Student: An arginine stands out from a helix of my target, the addiction module toxin RelE from Bacteroidota. How does a nanobody fit around it?

Target: MRIISVKKFKDFSCGHPDSGRQLNLLVNYLKIENFENLNRVKNFFPYCSILKNNRVVLNICGNKYRAVLKFNFEMHICYVKFIDTHAEYDKINANTI

Starting nanobody, numbered sequentially along the chain: QVKLEESGGGLVQAGGSLRLSCAASGSTYTIHLMGWFRQAPGKEREFVADIILIRNKIYYADSVKGRFTIYRDNYKNTVYLQMNSLKPEDTAVYYCNALTLRLNREYWGQGTQVTVSS

Co-folded model of the target and the binder:
Amino acid sequence: MRIISVKKFKDFSCGHPDSGRQLNLLVNYLKIENFENLNRVKNFFPYCSILKNNRVVLNICGNKYRAVLKFNFEMHICYVKFIDTHAEYDKINANTI
Amino acid sequence: QVKLEESGGGLVQAGGSLRLSCAASGSTYTIHLMGWFRQAPGKEREFVADIILIRNKIYYADSVKGRFTIYRDNYKNTVYLQMNSLKPEDTAVYYCNALTLRLNREYWGQGTQVTVSS
């Protein structure tokens, strides 16, 4: 998948160094994996939440952080819509961001 | 569950070499990253090296670049740390670490002592 944008993860890692290893790992796997649909994403991340508009919510560093990814499977693109703490995630609508 | 078992630590003179091994057992198919950390007395645990198992992408701490080499044996679920040109400041307990991206979990070994005499 093409990731738009890895910069969001890098910027967050700078402010939250404990997230760096897991976010870097996630980026490396997202770049190589060829997800055809949401079912393939769910098979790879069994504990993820599937939302409307091809969105997926991942936990990062246990329950400490949330990432929201939006997939365009036809274009092979993964958008990084959100990365922040659990508390900040509770303030947004993950279906629309 | 994943279990990690380190081996290969010991006493060595400055300029010498050691090879550490970390064997993973249990649900090893869930492991996406293996790596090494170390902790000297009175200091915080510090990163040494990582290997991301997809395409073997490798990262080193600046303090060990050119002296340490991480590599793996896919058939034995084992990761190695070859430590060359050892210095007294490399003296620490070395810990194996594994991350599971699918399960969002982190695992630690028990540690192996490396002592470098001057």

Tutor: That arginine is R21, which forms salt bridges with binder D50 and E106. Nearby, target L25 and Y29 offer a hydrophobic surface, while the binder's CDR3 reaches the loops around target Y47 and G62. All structures and binding verdicts here come from computation, with no measurements behind them.

Student: Binder Y59, in CDR2, hydrogen-bonds to target N24. What does Y59H do?

Tutor: Predicted binding is about the same, so the parent sequence stays. Histidine makes no steady contact, suggesting that the hydrogen bond contributes little.

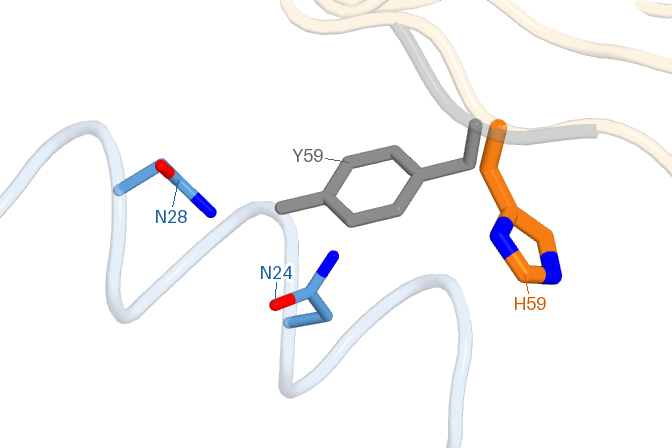
Y59H beside target N24 and N28, with the old side chain gray, the new one orange and target residues blue. In every panel, a dashed line is a polar contact in that particular model; the discussion ignores those that don't recur across predictions.

Student: In CDR1, binder H32 rests against target L25 and Y29. What about H32N?

Tutor: It is predicted to strengthen binding and joins the parent sequence. Asparagine keeps both contacts and adds a hydrogen bond to Y29. That bond probably outweighs the contacts CDR3 loses with target F44 and F45.

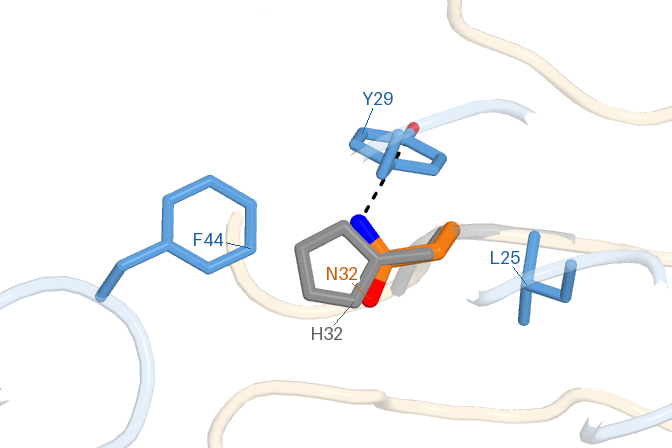
H32N with target L25, Y29 and F44.

Student: Binder N97, in CDR3, hydrogen-bonds to target R21. How does N97K fare?

Tutor: It is predicted to be tolerated, without earning a place. Lysine finds no steady partner, and binder E106 loses its salt bridge. Binder F47 and Y59 now lie against R21, which may compensate.

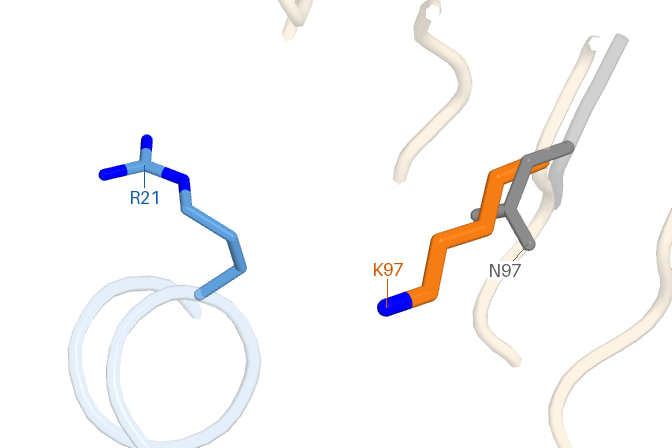
N97K with target R21.

Student: Binder I52, in CDR2, sits against target L25 and N28. What happens with I52F?

Tutor: The modelled interface deteriorates sharply. Phenylalanine touches the same residues, so contacts alone don't explain the size of the loss. The rigid ring may be too bulky this close to the helix.

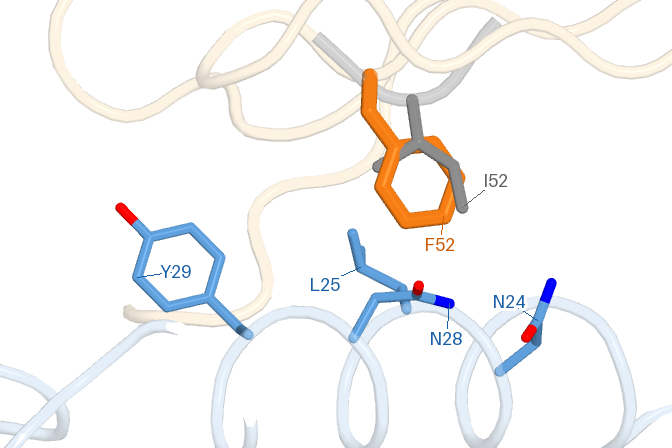
I52F with target N24, L25, N28 and Y29.

Student: Binder R55, in CDR2, touches target I32, and binder L99, in CDR3, touches target R21 and L25. What about R55S+L99Q?

Tutor: The pair is expected to hurt. Serine trades I32 for a hydrogen bond to target N28, while glutamine only grazes target R21, Q22 and L25. Lost nonpolar packing is a plausible cause, though either edit could be responsible.

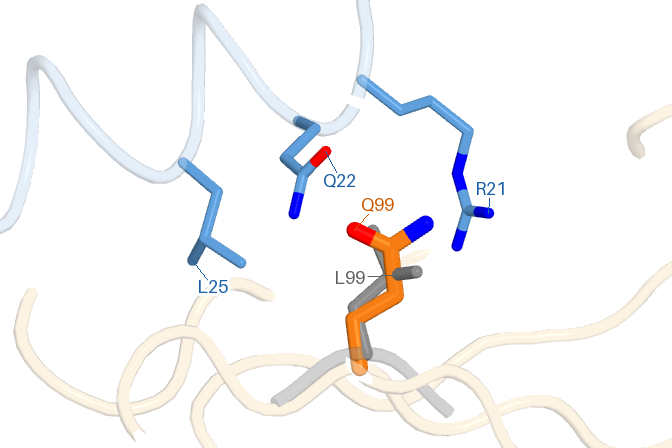
L99Q with target R21, Q22 and L25.

Student: In CDR3, binder R102 hydrogen-bonds to the backbone of target N43 and leans on target P46. And R102K?

Tutor: Predicted binding holds steady, and arginine stays. Lysine keeps the P46 contact without the hydrogen bond, so that bond seems dispensable.

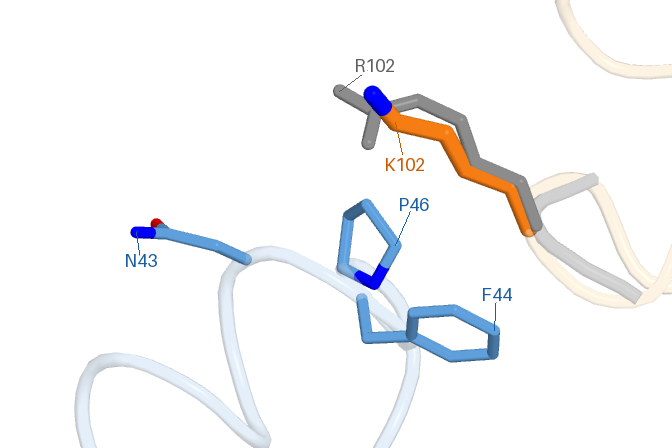
R102K with target N43, F44 and P46.

Student: Binder L33, in CDR1, lies against target L25. What does L33E do?

Tutor: It is predicted to be severely damaging. Glutamate still touches L25 and even gains a salt bridge with target R21, while binder N104 loses a hydrogen bond to target Q22. Stripping water from a charged group beside a leucine probably costs more than the bridge repays.

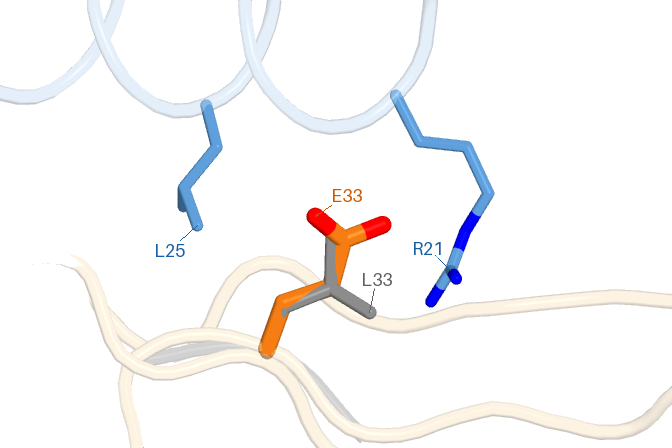
L33E with target R21 and L25.

Student: Binder L53, in CDR2, just brushes target Y29. Binder N104, in CDR3, hydrogen-bonds to target Q22 and the G62 backbone, and touches target N59. How does L53F+N104D fare?

Tutor: This variant is predicted to weaken binding. Phenylalanine remains peripheral. Aspartate keeps the Q22 bond and touches target Y47 and N59, but loses G62. Unlike asparagine, its side chain cannot donate a hydrogen bond, which may matter, although neither edit is isolated.

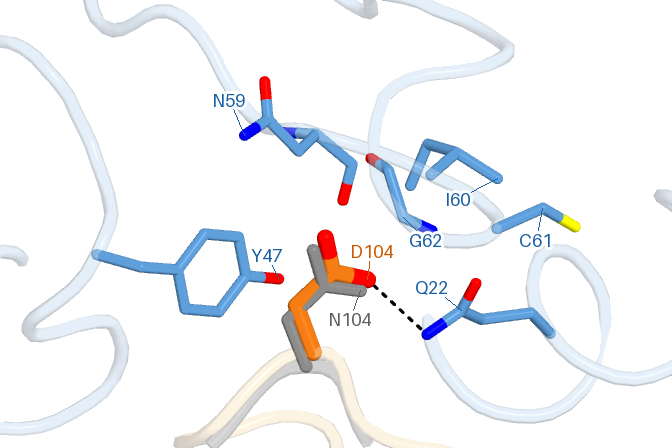
N104D with target Q22, Y47, N59, I60, C61 and G62.

Student: Binder L101, in CDR3, nestles among target L25, L26 and Y29. What about L101V?

Tutor: The modelled interface deteriorates. Valine reaches the same residues, but being shorter, it probably fills the space less snugly. Contacts made by its binder neighbors also shift.

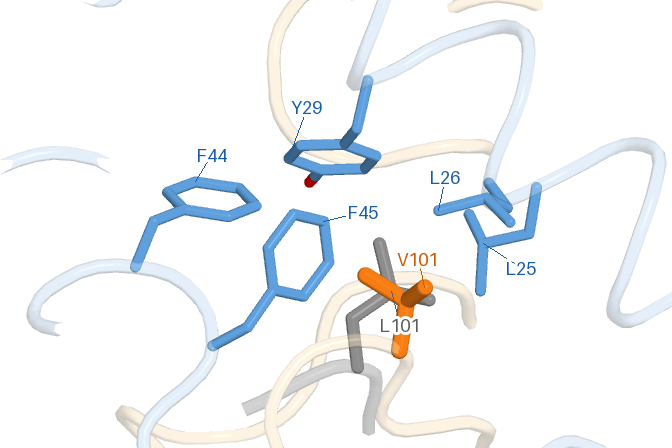
L101V with target L25, L26, Y29, F44 and F45.

Student: Back to binder R55, on target I32, and binder L99, on target R21 and L25. What does R55N+L99M do?

Tutor: The combination is predicted to be advantageous, and both edits enter the parent sequence. Asparagine hydrogen-bonds to target N28 while retaining I32. Methionine keeps R21 and L25 and extends to target Q22. Each adds a contact without giving one up, a likely reason, but the credit cannot be divided.

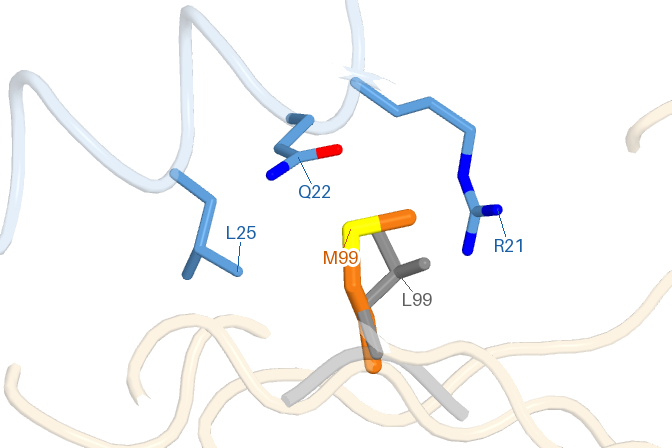
L99M with target R21, Q22 and L25.

Student: Binder L53 still only skims target Y29. And L53H?

Tutor: The modelled interface is no better or worse, so leucine stays. Histidine is just as marginal, and binder N32 loses a backbone hydrogen bond to Y29 at no evident cost.

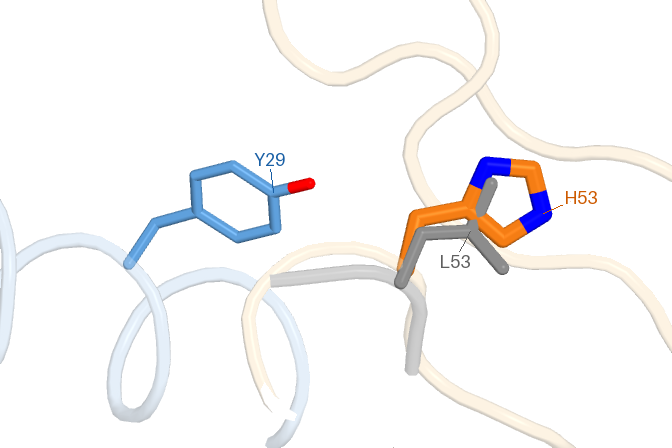
L53H with target Y29.

Student: Binder L103, in CDR3, rests on target Y47. What happens with L103P?

Tutor: That edit is expected to hurt. Proline still touches Y47, but neighboring binder N104 loses its hydrogen bonds to target Q22 and G62, gaining one to the target N59 backbone. Proline's restricted backbone may distort the loop.

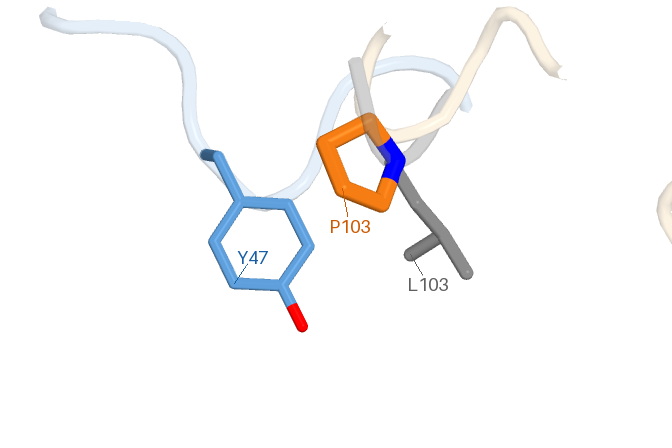
L103P with target Y47.

Student: Binder M99 spans target R21, Q22 and L25. How about M99T?

Tutor: It is predicted to weaken binding. Threonine reaches only L25, and binder N104 loses its bond to Q22. Together with the earlier glutamine variant, this suggests the position favors both length and nonpolar character.

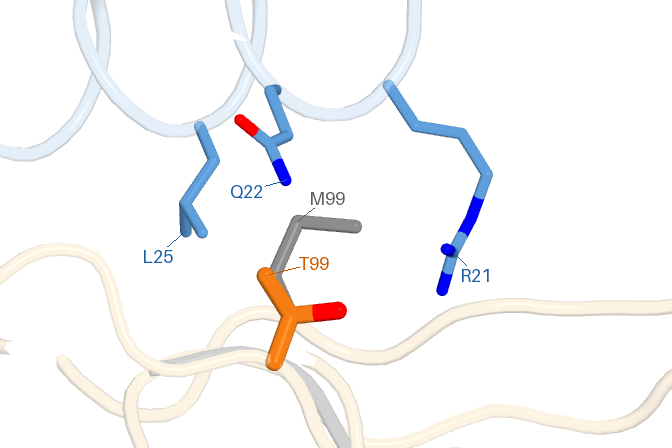
M99T with target R21, Q22 and L25.

Student: In the current parent sequence, binder L53 grazes target Y29, and binder N104 hydrogen-bonds to target Q22 and the G62 backbone. What does L53F+N104D do here?

Tutor: This time it is predicted to be tolerated, though it is not kept. Phenylalanine stays marginal, and aspartate only brushes target Q22, Y47 and N59. The contacts don't explain the milder result, but an edit's effect can depend on the surrounding sequence.

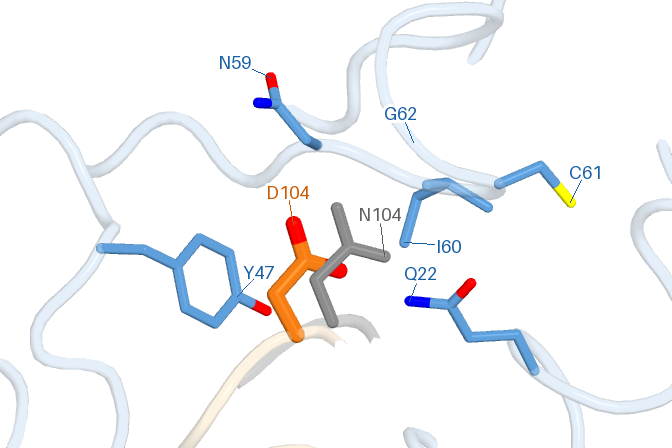
N104D with target Q22, Y47, N59, I60, C61 and G62.

Student: Returning to binder L103, against target Y47, what about L103D?

Tutor: The modelled interface improves, and the parent sequence takes the edit. Aspartate still touches Y47, while binder N104 gains hydrogen bonds to the backbone of target N59 and C61. As with proline, the effect may come from how this position places its neighbor.

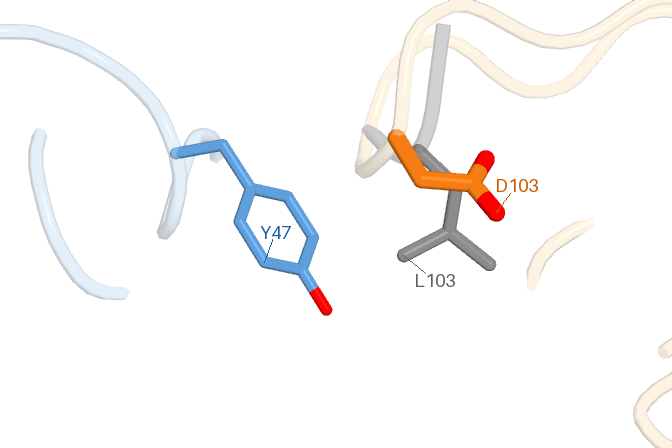
L103D with target Y47.

Student: Binder E106, in CDR3, forms a salt bridge with target R21. And E106D?

Tutor: Predicted binding is essentially unchanged, and glutamate stays. The shorter aspartate hardly reaches R21, and binder D103 loses contact with target Y47. As with N97K, this salt bridge appears expendable.

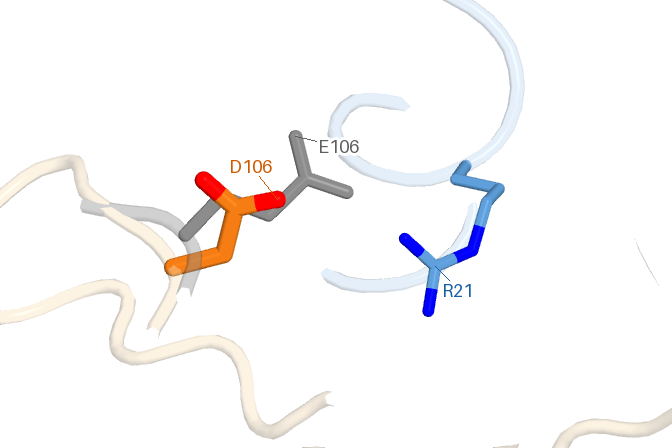
E106D with target R21.

Student: Which design comes out best overall?

Tutor: The one carrying H32N+R55N+L99M+L103D. Its interface is modelled with confidence, and it is predicted to bind far better than the starting nanobody.

Final sequence: QVKLEESGGGLVQAGGSLRLSCAASGSTYTINLMGWFRQAPGKEREFVADIILINNKIYYADSVKGRFTIYRDNYKNTVYLQMNSLKPEDTAVYYCNAMTLRDNREYWGQGTQVTVSS

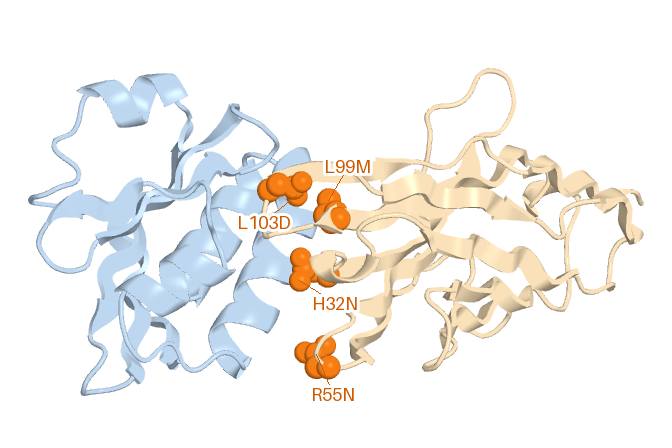
The whole final complex, with the target pale blue, the binder pale orange and side chains that differ from the start as orange spheres.

Student: So what does this target want from a binder?

Tutor: The predictions favor well-fitted nonpolar side chains around target L25: binder L33, I52 and L101, with a long one such as methionine at 99. They disfavor glutamate at 33, phenylalanine at 52, valine at 101 and threonine at 99.

Around that core, they favor small hydrogen-bonding groups: binder N32 for target Y29 and, with support only alongside M99, binder N55 for target N28. In CDR3 they favor aspartate at 103, with binder N104 bonding to the target backbone, and count against proline at 103.

Binder positions 53, 59, 97, 102 and 106 accept the substitutions tried. Target R21 keeps its salt bridge to binder D50, which no variant edits, but the predictions favor preserving the packing around L25 over adding another charged partner there.